Researcher: This site on ScpB, the SMC-Scp complex subunit from Bacteroidota, mixes oily side chains with charged and polar ones. A binder must displace water without stranding groups that need it.

The target: MEHPHKQDHSLLSAVEALLFASDTGHTLEELVDMVNSYAEVTVKNINTENHLHLKEVTHEEMKQVLDELSLHLQERRAAIEIHCYGSRYQLLTKKAFHPILLHGLKQLAQKKLSRSALETLAIVAYNEPATKRTIESIRGVQSDYAVHKLLELELLKVIGQAEELGRPNLYAVTQRFLDQFGIESLDKLPKLELEDALLVANTSPDTQEEEDAEGAETPQE

The starting minibinder: GFSEEEKEMIVEFFHIALELIFEKLLKEYLKEGKVAESQVDEARKNFLKMWEKEKPKLEARLN

In silico complex, binder last:
């Protein structure tokens, strides 16, 4: 009887569905909890007409499921693969398919960049070349997922590796970034003398003259 | 040209970028004693005034 094989395929597909539906991915513990919670409900609810039946899994069994799913994706030459960033597993498109995604869907990702992606992109644009350490120092949170999404969208690129310990990647913005954000070249980024805001407040009389605005200085002229 | 939604996203991007850089510098200056805690509100007001002057220039370039 193919009962065990049927259960194994159902679990693989269920985990794939959970990863596919997630925007931020899932930790191993979250996947275990979701599967086991579902298994408990179906065992207690005899009258369920749901054809998806799962057994409880251990932490190690879930890791084996993730490894097997990854192998099946590779064997099928799928356009997606499993990544683990910040202990979160996620389905992401393979690099080889980024050009067709950009060609066919080019404006979709621009319209809906998350705040996290915008912050990461901004930090790299103004601190080129930037390491992930630089990004995370300014953001105060891990940025693995945001960096990966920006690489997928070809708004960031790797231009080399730093000489510091671990030889971390050096990130830069791309021509696609410049085009999409209306910048002719990187040296044309809006530049504010931000140190003047911090120092001139104590010493410069010219700063006081700039504060005498009538309020007629609206952003919309 | 850019659509109005694209313009809003681009303006938001630059506002976020410059604010993040400014706040990082402010923290460093506080730690080094170059800015006192009592001056933080004035420094942020100065940053906002600088951004308000830059924002319409950016918007004009997007047309």
């Amino acid at each position: 009887m193919e009962h065990p094989h049927k259960q194994d395929h159902s679990l693989l597909s269920a985990v794939e569905a959970l990863l596919f539906a997630s925007d931020t991915g899932h930790t191993l513990e979250e996947l275990v909890d979701m599967v086991n919670s579902y298994a408990e409900v179906t065992v207690k609810n005899i009258n369920t007409e749901n054809h998806l039946h799962l057994k409880e899994v251990t932490h190690e069994e879930m890791k084996q499921v993730l490894d097997e799913l990854s192998l099946h994706l590779q064997e099928r030459r799928a356009a997606i693969e499993i990544h683990c960033y910040g202990s979160r597993y996620q389905l992401l498109t393979k690099k080889a398919f980024h050009p067709i995604l950009l060609h066919g869907l080019k404006q979709l990702a621009q319209k809906k960049l998350s705040r996290s992606a915008l912050e990461t992109l901004a930090i790299v644009a103004y601190n080129e070349p930037a390491t992930k350490r630089t990004i995370e120092s300014i953001r105060g949170v891990q940025s693995d997922y945001a960096v990966h999404k920006l690489l997928e969208l070809e708004l960031l690129k790797v231009i080399g590796q730093a000489e510091e310990l671990g030889r971390p990647n050096l990130y830069a913005v791309t021509q696609r970034f410049l085009d999409q954000f209306g910048i002719e070249s990187l040296d044309k980024l809006p530049k504010l003398e931000l140190e003047d805001a911090l120092l001139v407040a104590n010493t410069s009389p010219d700063t006081q003259e700039e504060e005498d605005a009538e309020g007629a200085e609206t952003p919309q002229e | 040209g850019f659509s109005e939604e694209e313009k809003e996203m681009i303006v938001e991007f630059f506002h976020i970028a410059l604010e993040l850089i400014f706040e990082k510098l402010l923290k460093e200056y506080l730690k080094e004693g170059k800015v006192a805690e009592s001056q933080v509100d004035e420094a942020r007001k100065n940053f906002l005034k600088m951004w308000e002057k830059e924002k319409p220039k950016l918007e004009a370039r997007l047309n």

Modeller: All structures and binding outcomes here are computed, not measured. Residues numbered up to 63 are the binder's, and those above 100 are the target's.

Researcher: Binder Met50, in the second helix, touches target Leu192, Glu193 and Ala197. Would binding be better or worse after Met50 to Leu?

Modeller: Better, by prediction, so this becomes the parent sequence. Leucine keeps only Leu192, while Phe47 gains Leu192 and Phe14 gains Phe181. The less flexible side chain may help its neighbours settle.

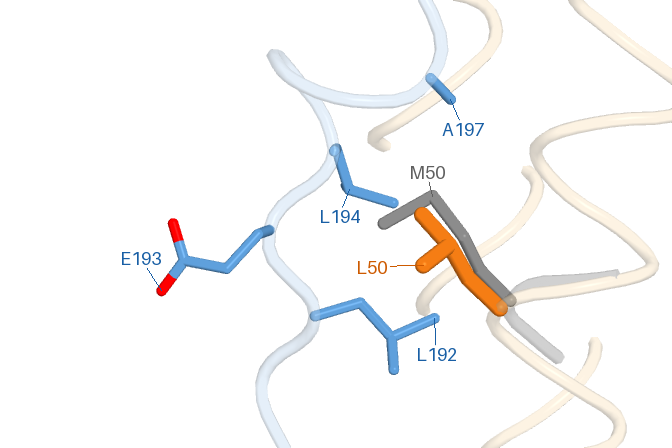
Met50 to Leu beside Leu192 and Ala197, with the old side chain gray, the new orange and target residues blue. In every panel, a dashed line is a polar contact in that particular model; a bond that most other predictions lack is treated as absent in the text.

Researcher: Leu18, in the first helix, rests against Tyr126 and Leu192. Does Leu18 to Ile compromise recognition?

Modeller: Yes, predicted recognition suffers. Isoleucine trades Tyr126 for Leu194, perhaps because branching nearer the backbone fits poorly here.

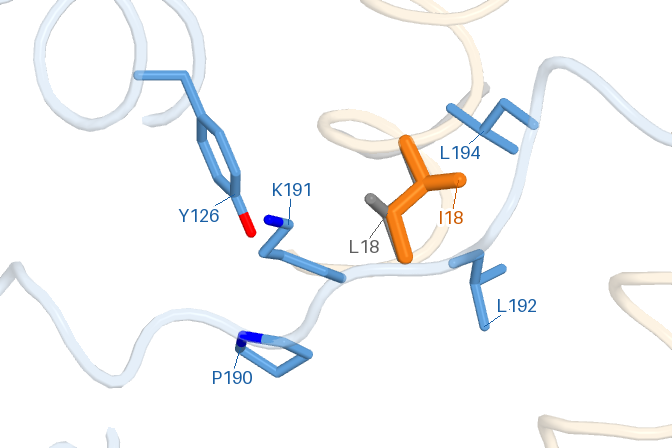
Leu18 to Ile among Tyr126, Leu192 and Leu194.

Researcher: Leu20 meets Glu119, Ile123 and Ile138; Glu42 grazes Val200. Before I order Leu20 to Glu with Glu42 to Arg, do they hurt binding?

Modeller: Yes, predicted binding suffers badly. Arg42 reaches Val200, Thr203 and Gln208, but Glu20 loses both isoleucines and sits near Glu119. Charge repulsion is plausible, though neither mutation is isolated.

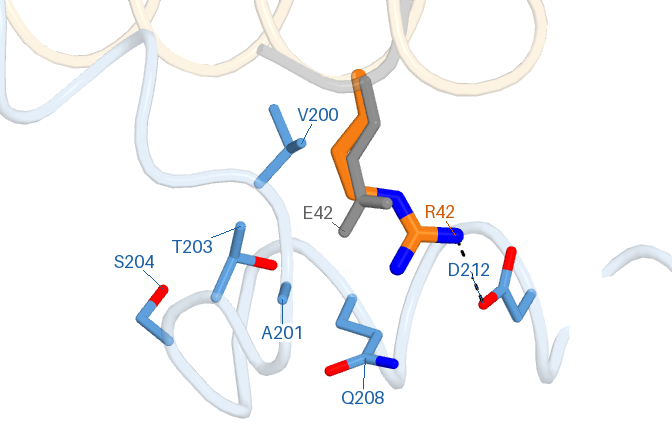
Glu42 to Arg near Val200, Thr203 and Gln208.

Researcher: Leu26 touches Leu198. How would Leu26 to Asn, with Leu18 to Val beside Tyr126 and Leu192, change engagement?

Modeller: It weakens modelled engagement. Asn26 retains Leu198, whereas Val18 merely brushes Leu194. That fits a need for leucine's shape at 18, although either mutation could contribute.

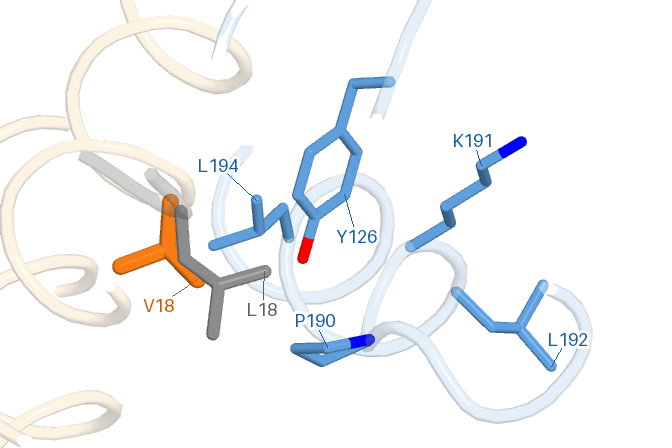
Leu18 to Val among Tyr126, Leu192 and Leu194.

Researcher: Phe13 nestles among Leu118, Leu121, Ala122, Phe177 and Phe181; Ile16 touches Arg115. Classify Phe13 to Leu with Ile16 to Gly: affinity-enhancing, affinity-reducing or neutral?

Modeller: Affinity-reducing, as computed. Leu13 loses Leu121 and Phe177, and Gly16 has no lasting contact. Reduced burial and a floppier helix could both matter.

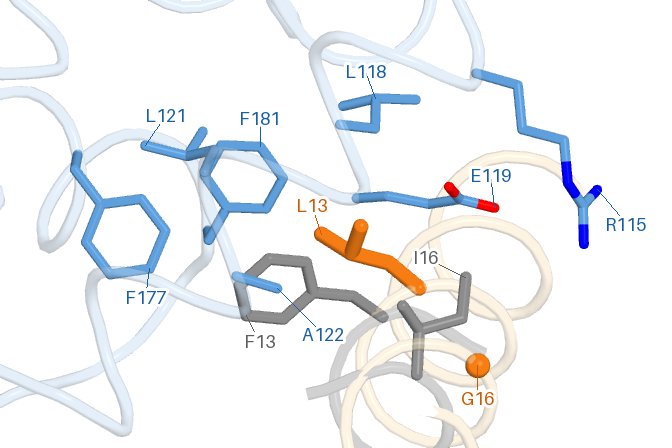
Phe13 to Leu and Ile16 to Gly near Arg115, Leu118 and Phe177.

Researcher: Glu12 has no stable partner, while Phe14 touches Tyr126, Phe181, Ile183, Leu189 and Pro190. Better or worse after Glu12 to Asp with Phe14 to Lys?

Modeller: Far worse, in the prediction. The binder shifts, and Lys14 hydrogen-bonds to Tyr126 without the old packing. Placing a charge in an oily patch is the likelier cause, though Asp12 may contribute.

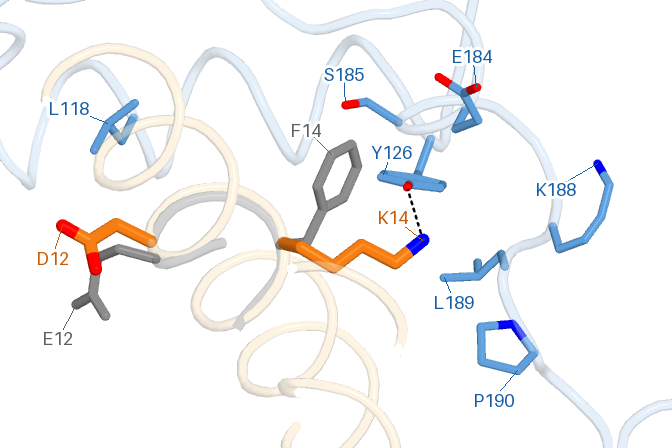
Phe14 to Lys and Glu12 to Asp near Leu118, Tyr126 and Pro190.

Researcher: Does Phe13 to Leu alone, in the pocket containing Phe177 and Phe181, compromise recognition?

Modeller: Yes, this candidate is predicted to bind worse. Leucine touches the same residues, though Phe14 loses Phe181. It probably fills the pocket less completely than a ring.

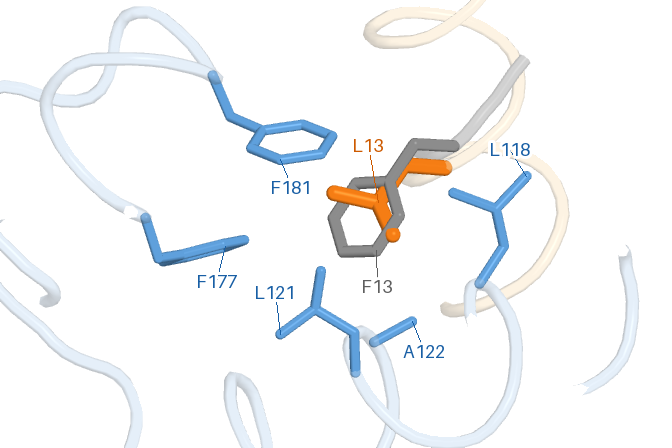
Phe13 to Leu among Leu121, Phe177 and Phe181.

Researcher: Loop residue Lys34 makes a backbone hydrogen bond to Asn202. Before I order Lys34 to Thr, does it hurt?

Modeller: No, it is predicted to be essentially neutral. The bond disappears, suggesting it matters little. The parent sequence stays.

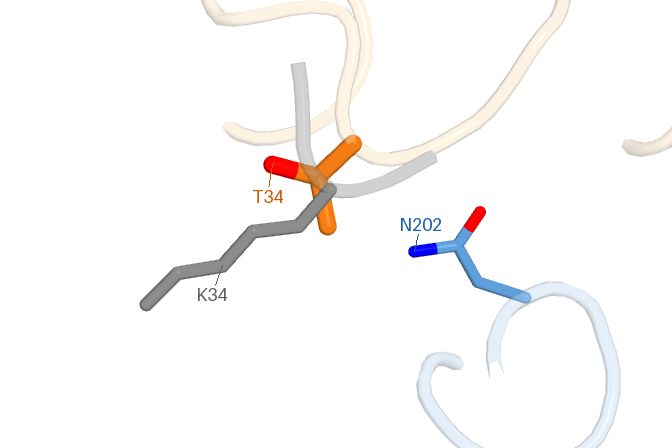
Lys34 to Thr beside Asn202.

Researcher: How would Leu20 to Met, against Glu119, Ile123 and Ile138, change engagement?

Modeller: Expected engagement is about the same, so leucine stays. Methionine loses Ile138 but keeps the others, apparently an adequate hydrophobic substitute.

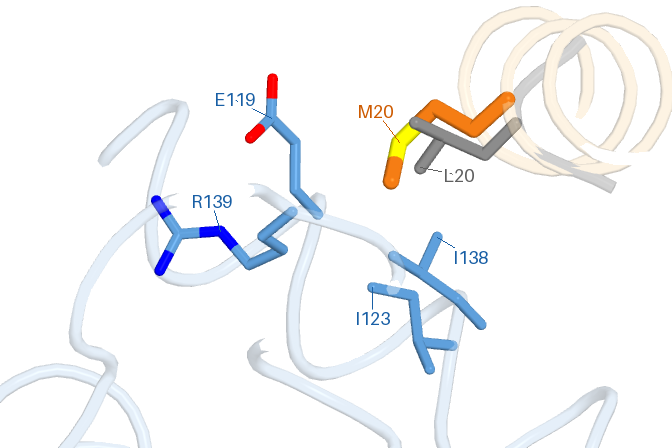
Leu20 to Met near Glu119, Ile123 and Ile138.

Researcher: Val35 in the loop and Ala43 in the second helix both skim Leu198. How would you classify Val35 to Ile with Ala43 to Val?

Modeller: Neutral for predicted affinity, and not carried forward. Both now lie against Leu198, so added contact need not bring a benefit.

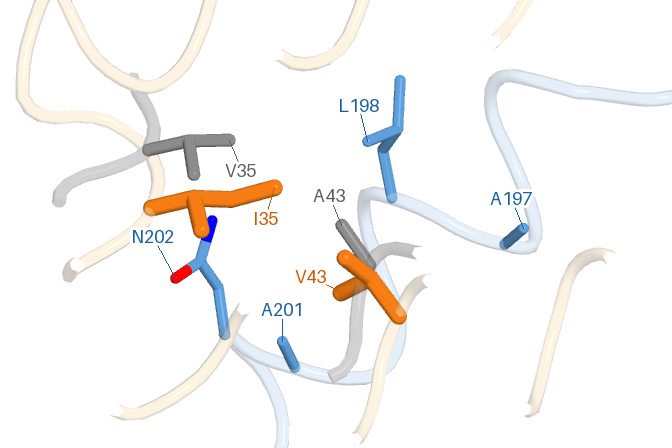
Val35 to Ile and Ala43 to Val near Ala197 and Leu198.

Researcher: Back in the pocket around Leu118 and Phe177, is binding better or worse after Phe13 to Tyr?

Modeller: Far worse, as modelled. Tyrosine retains only Leu118. Its hydroxyl is probably hard to accommodate in this nonpolar space.

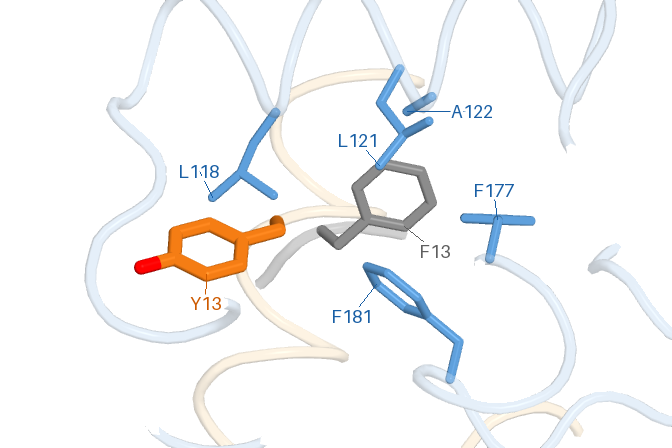
Phe13 to Tyr near Leu118, Phe177 and Phe181.

Researcher: Phe2, in the opening loop, lies on Gly182. Does Phe2 to Asn compromise recognition?

Modeller: Yes, computed recognition declines. Asparagine finds no lasting partner, suggesting that the ring usefully covers this bit of target backbone.

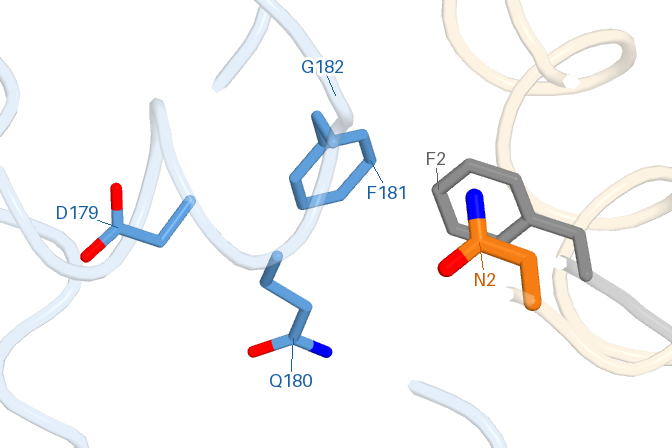
Phe2 to Asn near Phe181 and Gly182.

Researcher: Leu26 touches Leu198, and Asn46 hydrogen-bonds to the Ala197 backbone. Before I order Leu26 to Ala with Asn46 to Phe, do they hurt?

Modeller: Yes, binding is expected to suffer. The binder repositions, and neither new residue holds a contact. Lost packing or the lost hydrogen bond could be responsible.

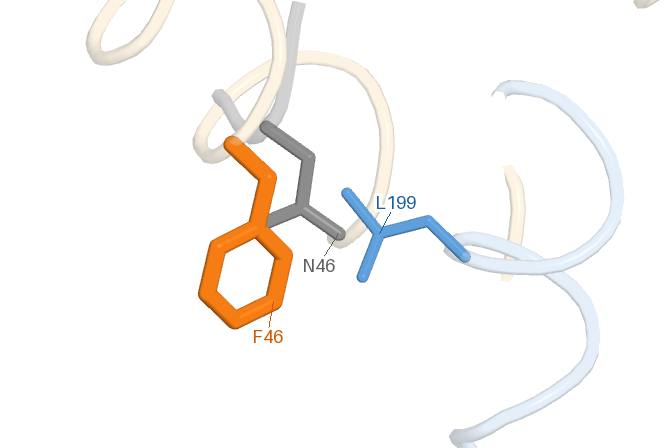
Asn46 to Phe near Leu199, with the old binder laid onto the new pose.

Researcher: Gln39 hydrogen-bonds to the Ala201 backbone. How would Gln39 to Ala, with Phe13 to Ala in the hydrophobic pocket, change engagement?

Modeller: It greatly weakens predicted engagement. The pose moves, Ala13 touches only Leu118 and Glu119, and Ala39 loses the bond. An emptied pocket would fit the other Phe13 candidates, but both mutations may count.

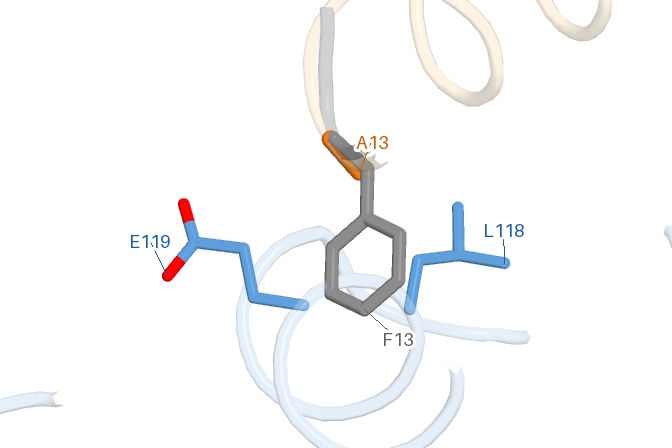
Phe13 to Ala near Leu118 and Glu119, with the old binder laid onto the new pose.

Researcher: Leu20 contacts Glu119, Ile123 and Ile138; Ile21 contacts Tyr126 and Leu194. Classify Leu20 to Phe with Ile21 to Glu.

Modeller: Affinity-enhancing, by prediction, and both enter the parent sequence. Phe20 keeps leucine's partners, while Glu21 retains Tyr126 and hydrogen-bonds to Asn127. Glu12 also gains a salt bridge with Arg115. The broader ring, the polar pairing or both may help.

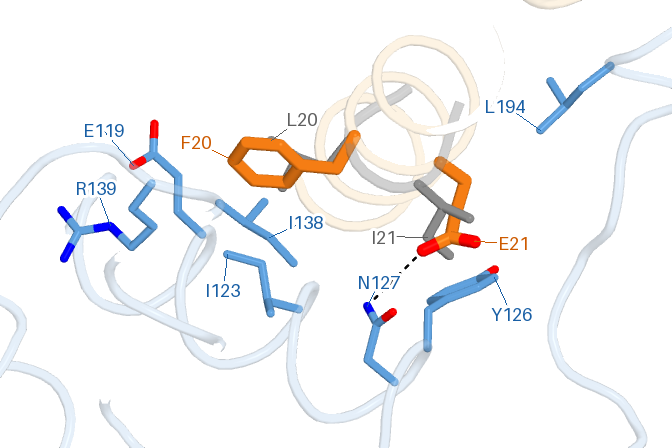
Leu20 to Phe and Ile21 to Glu near Ile123, Tyr126, Asn127 and Ile138.

Researcher: Lys24 now hydrogen-bonds to Asn127. Better or worse after Lys24 to Gln?

Modeller: Neither; predicted binding is similar, and lysine stays. Glutamine exchanges that bond for contact with Ile138, perhaps an even trade.

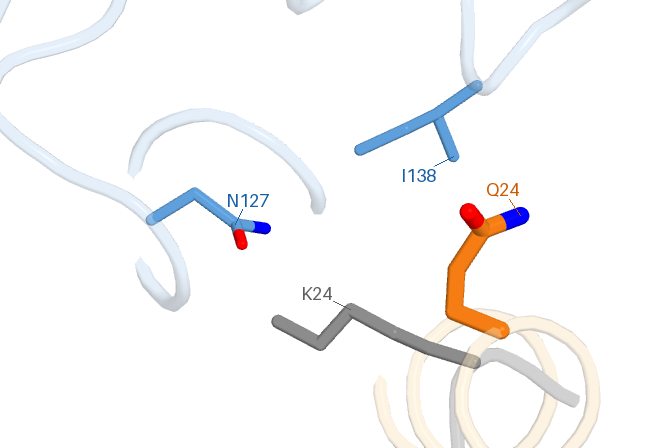
Lys24 to Gln near Asn127 and Ile138.

Researcher: Tyr29 leans on Leu198, and Phe13 still occupies its pocket. Does Phe13 to Tyr with Tyr29 to Val compromise recognition?

Modeller: Yes, severely, according to the prediction. Both keep their partners, so their own contacts don't explain it, although Glu21 loses its bond to Asn127. A cost for burying the hydroxyl would fit the earlier tyrosine candidate.

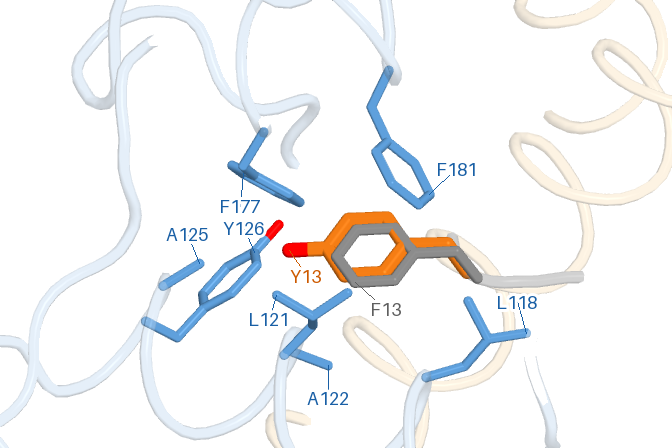
Phe13 to Tyr among Leu121, Ala122, Phe177 and Phe181.

Researcher: Ala17 sits against Ala122 and Tyr126. Before I order Ala17 to Gly, does it hurt?

Modeller: No, it is predicted to help, and it is kept. Glycine only grazes those residues, while Leu18 gains Pro190, Phe20 gains Arg139 and Phe47 gains Leu192. Glycine usually destabilizes helices, but removing the methyl may let neighbours seat more closely.

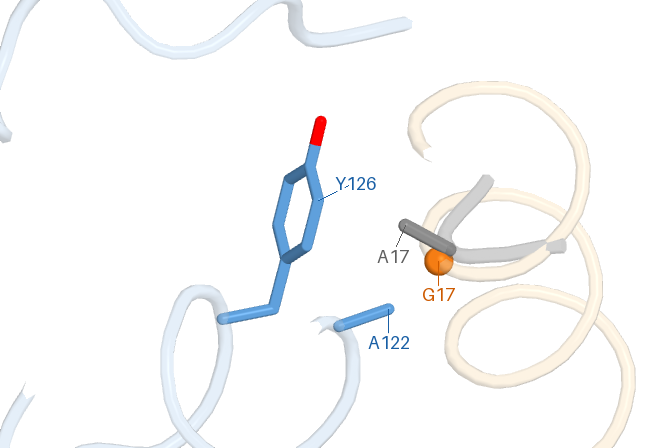
Ala17 to Gly beside Ala122 and Tyr126.

Researcher: Which candidate is best overall?

Modeller: The one combining Met50 to Leu, Leu20 to Phe, Ile21 to Glu and Ala17 to Gly. It is predicted to be far better than the start, with a confidently modelled interface.

Its sequence: GFSEEEKEMIVEFFHIGLEFEFEKLLKEYLKEGKVAESQVDEARKNFLKLWEKEKPKLEARLN

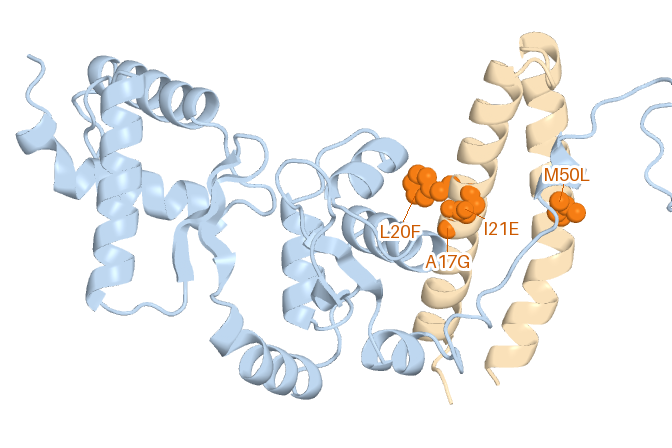
The final complex, with the target pale blue, the binder pale orange and side chains that differ from the start as orange spheres.

Researcher: So what does this target want?

Modeller: The predictions favor a hydrophobic face on the binder's first helix: phenylalanine at 13 in the Phe177 and Phe181 pocket, with Phe14 and Leu18 against Tyr126. They favor glycine at 17 and a sizeable nonpolar residue at 20, best as phenylalanine paired with Glu21 bonding to Asn127. Phe2 covers Gly182, and Leu50 meets Leu192.

They disfavor shrinking Phe13 or adding a hydroxyl, branching near the backbone at 18, and asparagine at 2. On evidence from paired mutations only, they also argue against lysine at 14, glutamate at 20, and giving up the contacts of Leu26 and Asn46 together.